# Changing a minibinder against a VOC domain-containing protein

The target is a VOC domain-containing protein from Actinomycetes, or possibly one domain of it.

Target sequence: MDVTRVLMVAPVRDIDIAVAWYERLLGRPADRRPMASLADWHLTASGWLQVFEDPAHAGSTLLNLEVPSLDEALSEVAERGLTAGPVQTGGVRTRFAALEDPDGNRVTLLENPVA

Starting binder sequence: MSPAARRALRIADRAMREEGHSPDEILSRILYAAAQSEGDPIFEFRVPGEVVPLTADDMEAVVRAIRARQ

Predicted complex (target, then binder):
Amino acid sequence: MDVTRVLMVAPVRDIDIAVAWYERLLGRPADRRPMASLADWHLTASGWLQVFEDPAHAGSTLLNLEVPSLDEALSEVAERGLTAGPVQTGGVRTRFAALEDPDGNRVTLLENPVA
Amino acid sequence: MSPAARRALRIADRAMREEGHSPDEILSRILYAAAQSEGDPIFEFRVPGEVVPLTADDMEAVVRAIRARQ
Repeated sequence: MDVTRVLMVAPVRDIDIAVAWYERLLGRPADRRPMASLADWHLTASGWLQVFEDPAHAGSTLLNLEVPSLDEALSEVAERGLTAGPVQTGGVRTRFAALEDPDGNRVTLLENPVA
Repeated sequence: MSPAARRALRIADRAMREEGHSPDEILSRILYAAAQSEGDPIFEFRVPGEVVPLTADDMEAVVRAIRARQ
């Protein structure tokens, strides 16, 4: 199976509240609003985030976002008014910290170790 | 609801009724069509030879109607 793109969906109750939250998380507005209930961020060439108003499934997603520096990312989101949980260390020294969006979707920021 | 949005919803209703597709499957197809669109979102079902072009407002109307079926 050859995968060419990953489209991560964060289902939410109120698209405007959620878009504001993800703008603070990512430090920029959505790349597109294809329709009133949908906003997308093109996080990488092949990795998109779709924030979609779907009350039936709101809060049901866990998203993992790898970043080059966890400490820098946490400082940035804190400056934009978001609160992350504590930094933890996983299996092979992966550092991570989690946030929750307004609907309970979990967003985990991860940094892989270098050497 | 526009004539295009009504046509798209009829196609979606047929897929759910006759082909056993869930509302969630229809919504997933809409999200994929939106990701592929650059200004002319097209919502297609297994009706040969028919393409239903949808505006952003048409897609939103169809999405709201499908969500009511969840």

All structures and binding effects here are computed predictions, and experiments might show something different.

## 1. What does G39->D do?

Binder G39 sits in a loop and has no lasting contact with the target.

Prediction: The modelled interface is essentially unchanged. Aspartate adds a negative charge but finds no steady partner, which probably explains the lack of effect. The starting binder remains the parent sequence, the design on which the next trial builds.

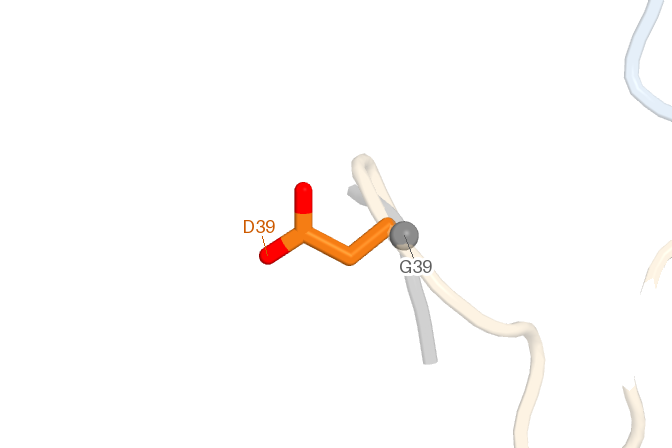
G39->D, with no target residue near enough to draw; close-ups show the old side chain in gray, the new one in orange and target residues in blue. The close-ups each come from a single predicted structure, whose polar contacts are dashed; some don't hold up in repeat predictions, and the text doesn't count them.

## 2. What happens with Q36->E/F43->M/I66->V?

Q36, in the binder's second helix, only grazes target R5. Neither F43 in its first strand nor I66 in its third helix has a steady target contact.

Prediction: A predicted gain makes this the new parent sequence. E36 forms a salt bridge with target R5, and M43 rests against target P34 and M35. Elsewhere, binder I30 meets target M35 as binder V63 leaves it, and binder S37 loses a backbone hydrogen bond to target R32. Charge pairing and methionine's flexible, nonpolar side chain may both help, but the trial cannot separate the changes.

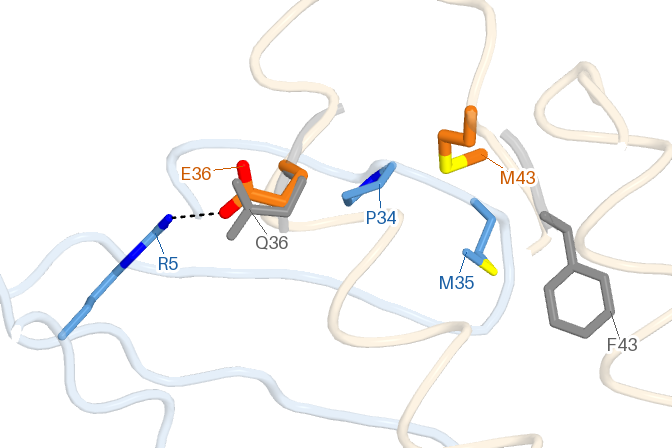
F43->M and Q36->E with target R5, P34 and M35, the old binder overlaid on the new pose.

## 3. How does E38->Q/Q70->H affect the complex?

Both are binder loop positions. E38 brushes target R32, while Q70 hydrogen-bonds to target D54 and lies against target A56.

Prediction: The pair is predicted to destabilize the complex greatly, and is dropped. H70 keeps the contact with target A56 but lacks the hydrogen bond. Binder E36 loses its salt bridge and M43 leaves target M35, although L31 gains contact with target Q50. The missing polar bonds may account for the loss, with either change responsible.

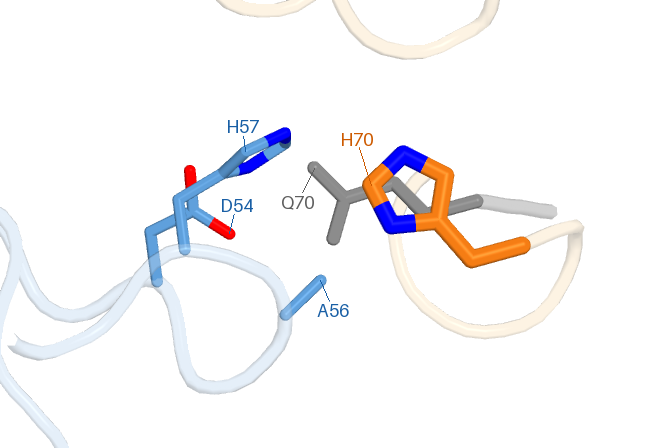
Q70->H beside target D54, A56 and H57.

## 4. What follows from L31->R?

Binder L31, in the second helix, nestles against target V9, L38 and F52 and has a backbone hydrogen bond with target Q50.

Prediction: Predicted binding is stronger, and R31 joins the parent sequence. Arginine keeps the hydrogen bond and the contacts with target V9 and F52, and leans on Q50 in place of L38. Its long stem probably supplies leucine-like packing while its polar end suits the area around Q50. The gain comes despite binder A35 leaving target L7 and binder E36 losing its salt bridge.

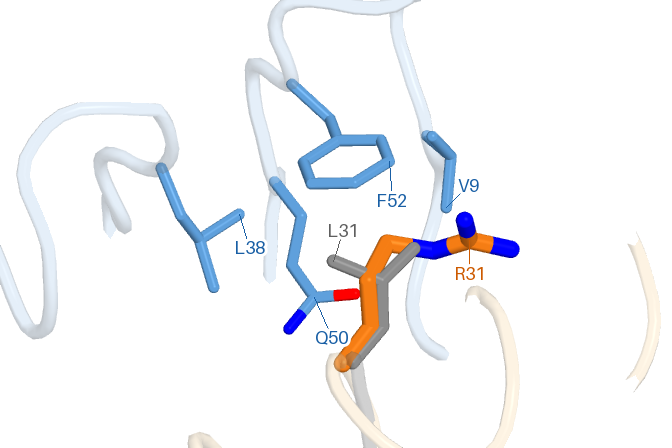
L31->R among target V9, L38, Q50 and F52.

## 5. What does G39->D do in this parent sequence?

Binder G39 now makes glancing contact with target R32.

Prediction: This time there is a large predicted loss, and glycine stays. The binder can no longer be placed reliably on the target. With the loop now near the surface, it may need glycine's small size or backbone freedom. A change that is neutral in one sequence can be costly in a close relative.

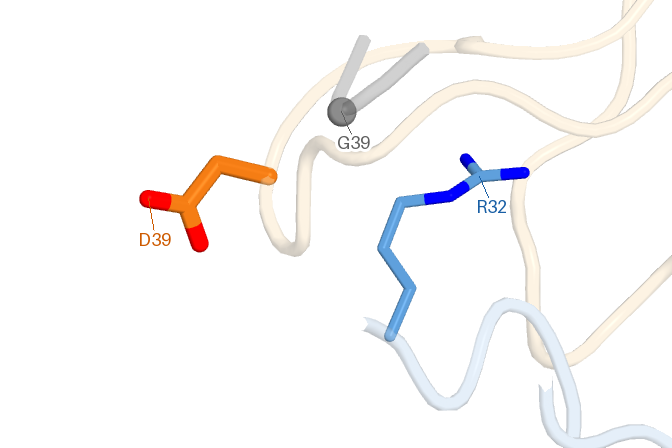
G39->D near target R32, with the variant overlaid on the parent's pose.

## 6. What is the effect of E60->K?

E60, in the binder's third helix, lies against target A36 and S37, hydrogen-bonding to both the backbone and side chain of that serine.

Prediction: The modelled interface deteriorates sharply, leaving no dependable binding arrangement, so E60 is retained. Glutamate can accept hydrogen bonds from a backbone amide and a hydroxyl. Lysine's charged tip can only donate them, which likely removes an anchor on this target loop.

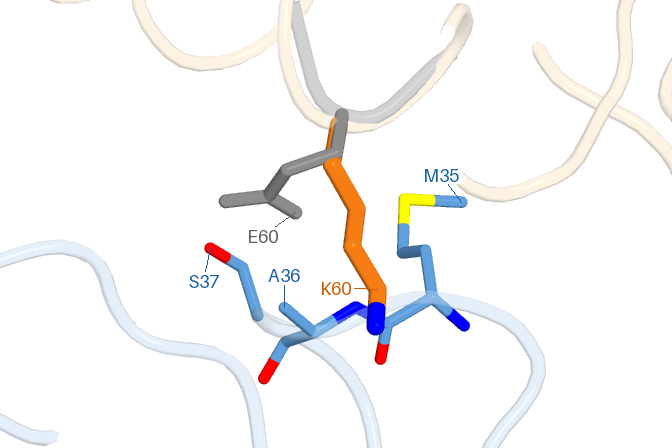
E60->K overlaid on the parent's pose, with target M35, A36 and S37.

## 7. How does D24->E/R31->L/A35->I fare?

All three lie in the binder's second helix. D24 hydrogen-bonds to target H57, close to the like charge of target D54. R31 contacts target V9, Q50 and F52, and A35 sits against target W48.

Prediction: Predicted binding is far weaker, and the parent sequence stands. The binder's position becomes uncertain. Leucine at 31 allowed a defined complex earlier, so that reversal seems an incomplete explanation. Isoleucine may crowd target W48, or the longer glutamate may miss target H57.

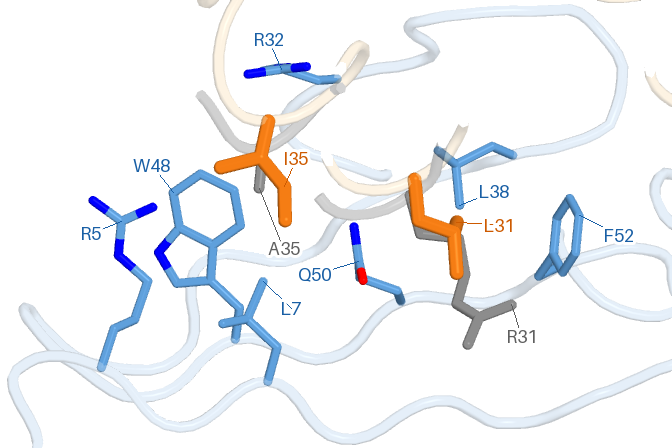
R31->L and A35->I with target residues including L7, W48, Q50 and F52.

## 8. What comes of Y32->H/D58->E?

Neither Y32 in the binder's second helix nor D58 in its third holds a steady target contact in the parent sequence.

Prediction: The modelled interface improves, and both changes carry forward. H32 just reaches target L7, while E58 has no lasting partner. Binder A56 gains contact with target M35, and binder R67 loses a hydrogen bond to target S37. These shifts do not clearly explain the gain.

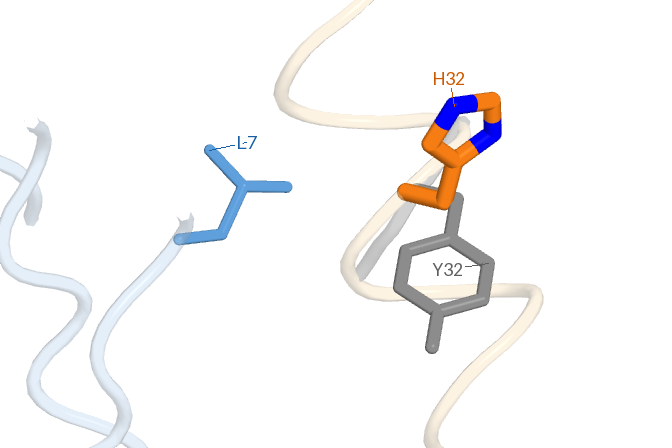
Y32->H next to target L7.

## 9. What happens with L27->Q/R31->K/M59->Q?

In the binder's second helix, L27 rests on target F52 and R31 meets target V9, Q50 and F52. M59, in the third helix, contacts target M35.

Prediction: The predicted loss is large, and none of the changes is kept. No trustworthy placement of the binder emerges. The glutamines put polar amides where nonpolar side chains covered target F52 and M35, a plausible cost, and lysine may not reproduce arginine's fit.

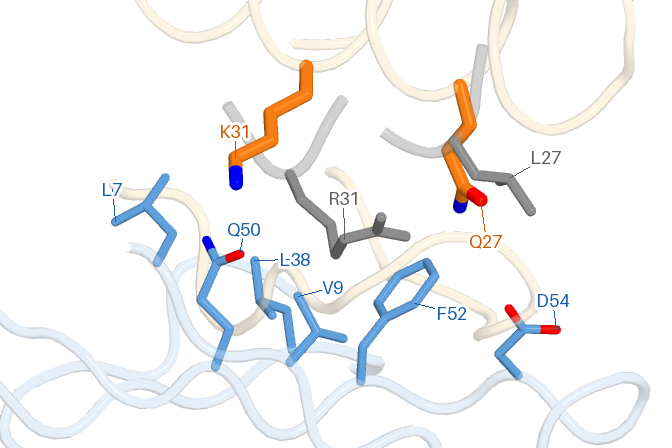
R31->K and L27->Q overlaid on the parent's pose, near target V9, Q50, F52 and D54.

## 10. How does R31->Q/E36->S/M59->F affect the complex?

Binder R31 spans target V9, Q50 and F52, and binder M59 touches target M35. Binder E36 currently has no steady partner.

Prediction: Together they are predicted to destabilize the complex severely, so the parent sequence is unchanged. The bound arrangement is too uncertain to read contacts from. Glutamine may be too short to replace arginine, or rigid phenylalanine may fit poorly against target M35, but neither is tested alone.

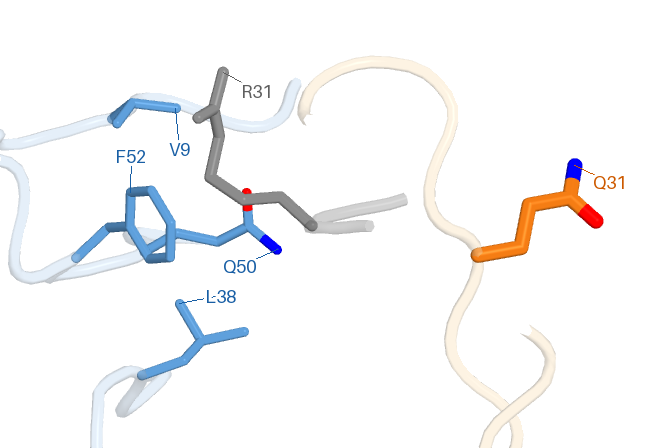
R31->Q overlaid on the parent's pose, with target V9, L38, Q50 and F52.

## 11. What does R67->K do?

R67, in the binder's third helix, lies along target E53, forming a salt bridge with it and a hydrogen bond to its backbone.

Prediction: Predicted binding is about the same, and R67 stays. Lysine keeps the backbone bond and touches target F52, but lacks the salt bridge. Binder E60 and V63 gain contact with target M35, while binder M43 leaves target P34. The salt bridge may be dispensable, or the new packing may compensate.

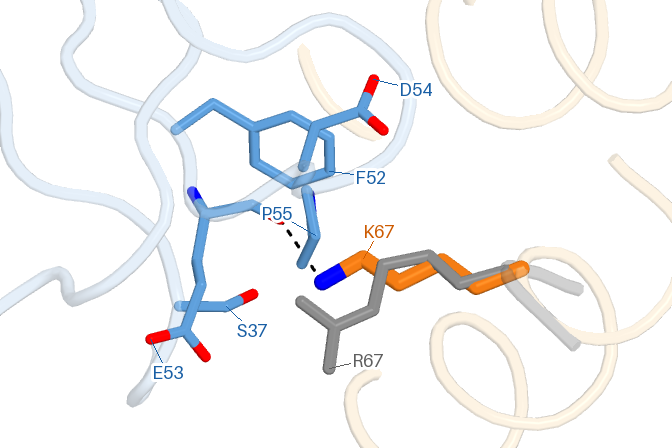
R67->K with target S37, F52, E53, D54 and P55.

## 12. What is the effect of A56->I?

Binder A56, at the start of the third helix, sits against target M35.

Prediction: The modelled interface deteriorates greatly, and alanine is retained. Isoleucine still touches target M35, binder E60 now does too, and binder E36 regains its salt bridge with target R5. The contacts therefore do not explain the loss, though a bulky, branched side chain may be awkward in this part of the helix.

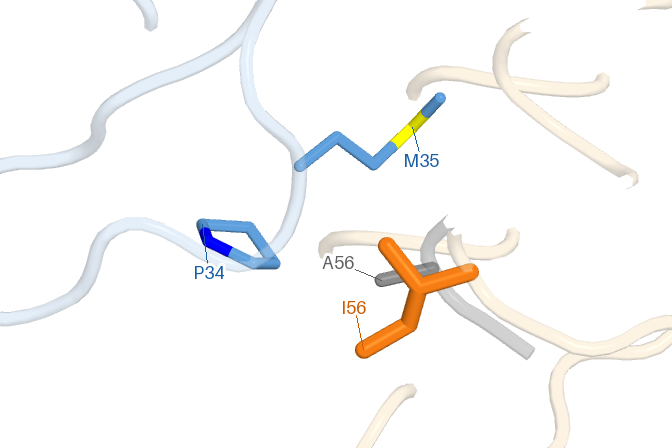
A56->I beside target P34 and M35.

## 13. What follows from T55->D?

Binder T55 lies in the loop just before the third helix, with no lasting target contact.

Prediction: This change is predicted to stabilize the complex, and it enters the parent sequence. D55 has no steady target partner either. Elsewhere, binder A35 gains a backbone hydrogen bond with target R5, binder R67 recovers its bond to target S37, and binder A56 loosens from target M35. Aspartate often caps the start of a helix, so it may act indirectly by adjusting the binder's shape.

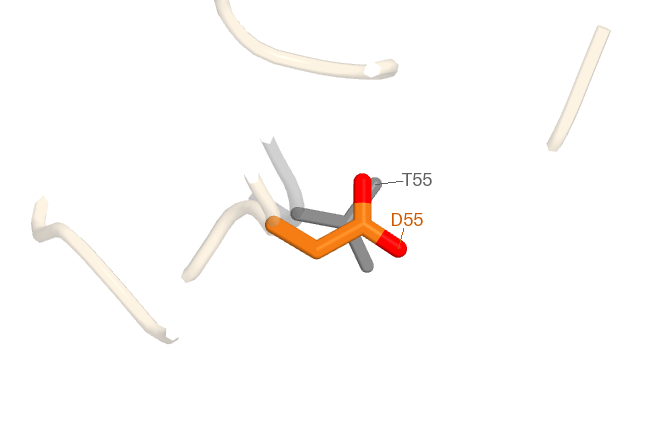
T55->D, with no target residue close enough to show.

## 14. How does E60->H/V63->H/R67->N fare?

These share a face of the binder's third helix. E60 grips target S37 and touches A36 beside it, while V63 meets target F52. R67 bonds to target S37 and E53 and reaches target P55.

Prediction: Predicted binding is weaker, and the changes are set aside. H63 makes broad contact, including hydrogen bonds to target S37 and the E53 backbone. However, H60 and N67 lack their predecessors' bonds to that serine, and the salt bridge disappears. Binder D24 also loses its bond to target H57, and binder A35 its links to target R5 and L7. The new contacts apparently cannot repay these losses.

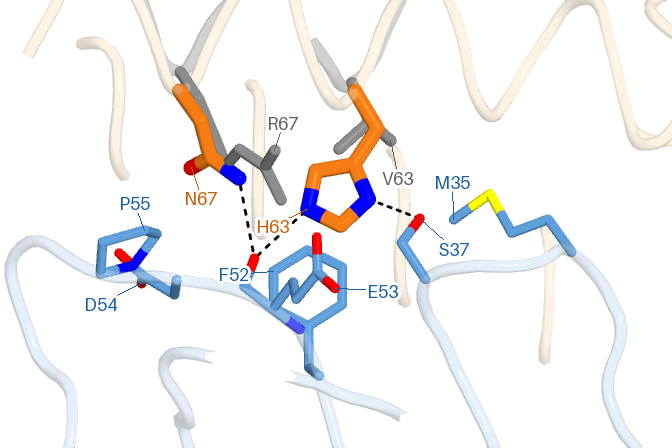
V63->H and R67->N with target M35, S37, F52, E53, D54 and P55.

## 15. What comes of A35->E?

Binder A35 tucks against target L7 and W48 and has a backbone hydrogen bond with target R5.

Prediction: The result is a predicted loss, so A35 remains. Glutamate keeps both nonpolar contacts and forms a salt bridge with target R5. The backbone bond goes, however, as does the salt bridge that binder E38 makes with R5 in the parent sequence. The new charge seems merely to displace an existing partner while sitting beside a hydrophobic patch.

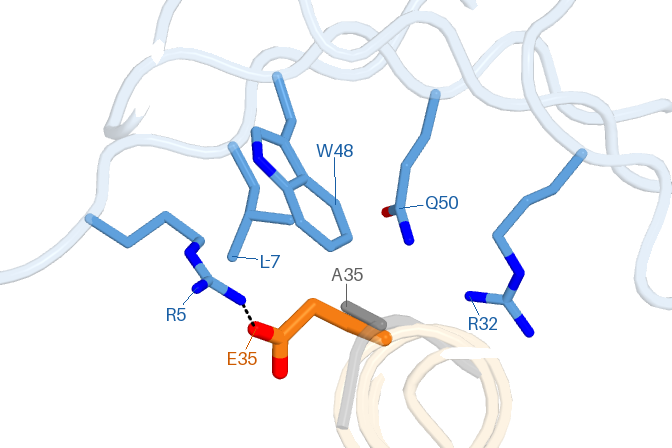
A35->E among target R5, L7, R32, W48 and Q50.

## 16. What happens with L27->I/A56->L/R67->P?

Binder L27 contacts target F52, and binder A56 skims target P34 and M35. Binder R67 engages target S37, E53 and P55.

Prediction: A large predicted loss leaves the parent sequence in place. The binder has no well-defined position on the target. Proline is a likely contributor, since it disrupts helices and cannot make arginine's bonds, but the other changes may also cost something.

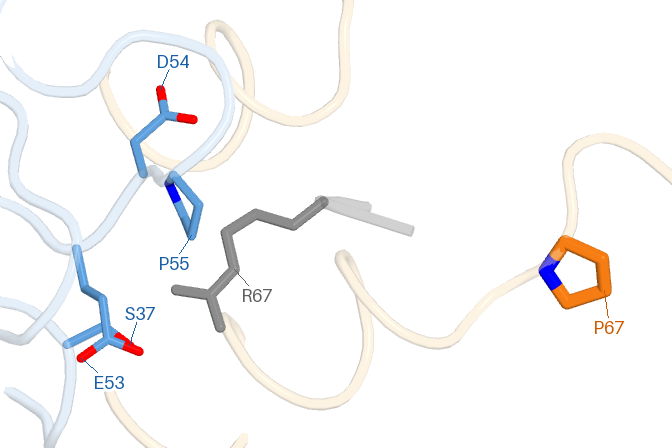
R67->P overlaid on the parent's pose, with target S37, E53, D54 and P55.

## 17. What does L27->I do alone?

Binder L27 lies against the aromatic side chain of target F52.

Prediction: Even alone, it makes predicted binding much weaker, and leucine stays. Isoleucine still meets target F52, but binder A35 loses its links to target R5 and L7, while binder E60 and V63 gain contact with target M35. Branching closer to the backbone may shift how the helix sits, with effects two turns away.

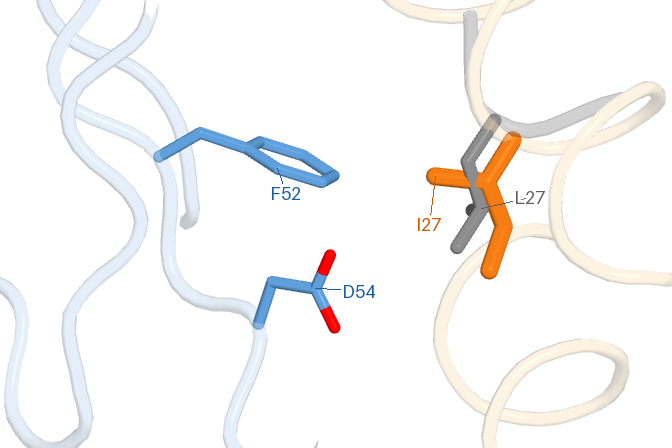
L27->I beside target F52 and D54.

## 18. What is the effect of D24->N?

Binder D24 hydrogen-bonds to target H57 while sitting near target D54, another negative charge.

Prediction: The modelled interface deteriorates, and D24 is kept. Asparagine removes the like-charge pairing and touches target H57, but no longer hydrogen-bonds to it. That bond appears to be worth more than relief from the repulsion.

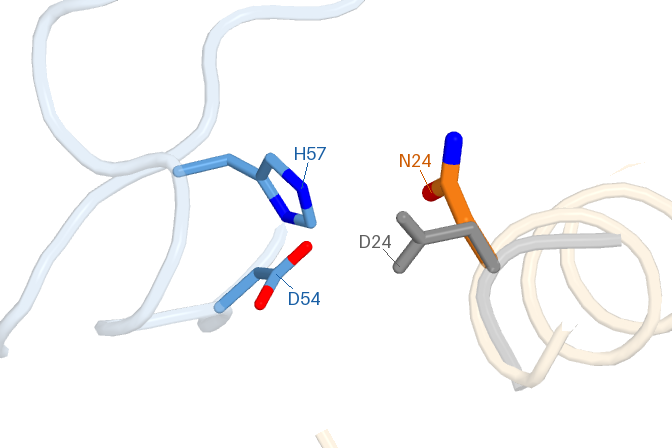
D24->N with target D54 and H57.

## The final design and what the target favors

The best design comes from trial 13 and carries L31->R/Y32->H/Q36->E/F43->M/T55->D/D58->E/I66->V. Its predicted binding is far stronger than the starting binder's, and its interface is modelled with confidence.

Final binder sequence: MSPAARRALRIADRAMREEGHSPDEILSRIRHAAAESEGDPIMEFRVPGEVVPLDADEMEAVVRAVRARQ

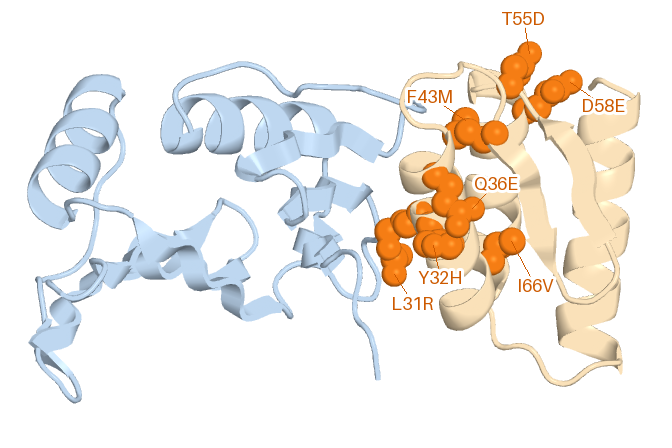
The whole final complex, with the target in pale blue, the binder in pale orange and side chains that differ from the start as orange spheres.

The predictions favor closely fitted packing over the target's strands. That means leucine at binder position 27 against target F52, arginine at 31 across target V9, Q50 and F52, and a small alanine at 35 against target L7 and W48. Binder V63 also covers target F52, while nonpolar I30, M43 and M59 gather around target M35, although none of these four is tested alone.

Around this core, the predictions favor hydrogen-bonding partners for the target's loops: aspartate at binder 24 for target H57 and glutamate at 60 for target S37. Glutamine at 70 may do the same for target D54. Either arginine or lysine at 67 can reach the backbone of target E53. Away from direct contact, aspartate is preferred to threonine at 55.

The predictions argue against isoleucine at binder 27 or 56, charge reversal at 60, glutamate at 35, asparagine at 24, and aspartate at 39 once that loop nears the target. Proline at 67 and polar replacements at 27 and 59 also look risky, though they appear only alongside other changes.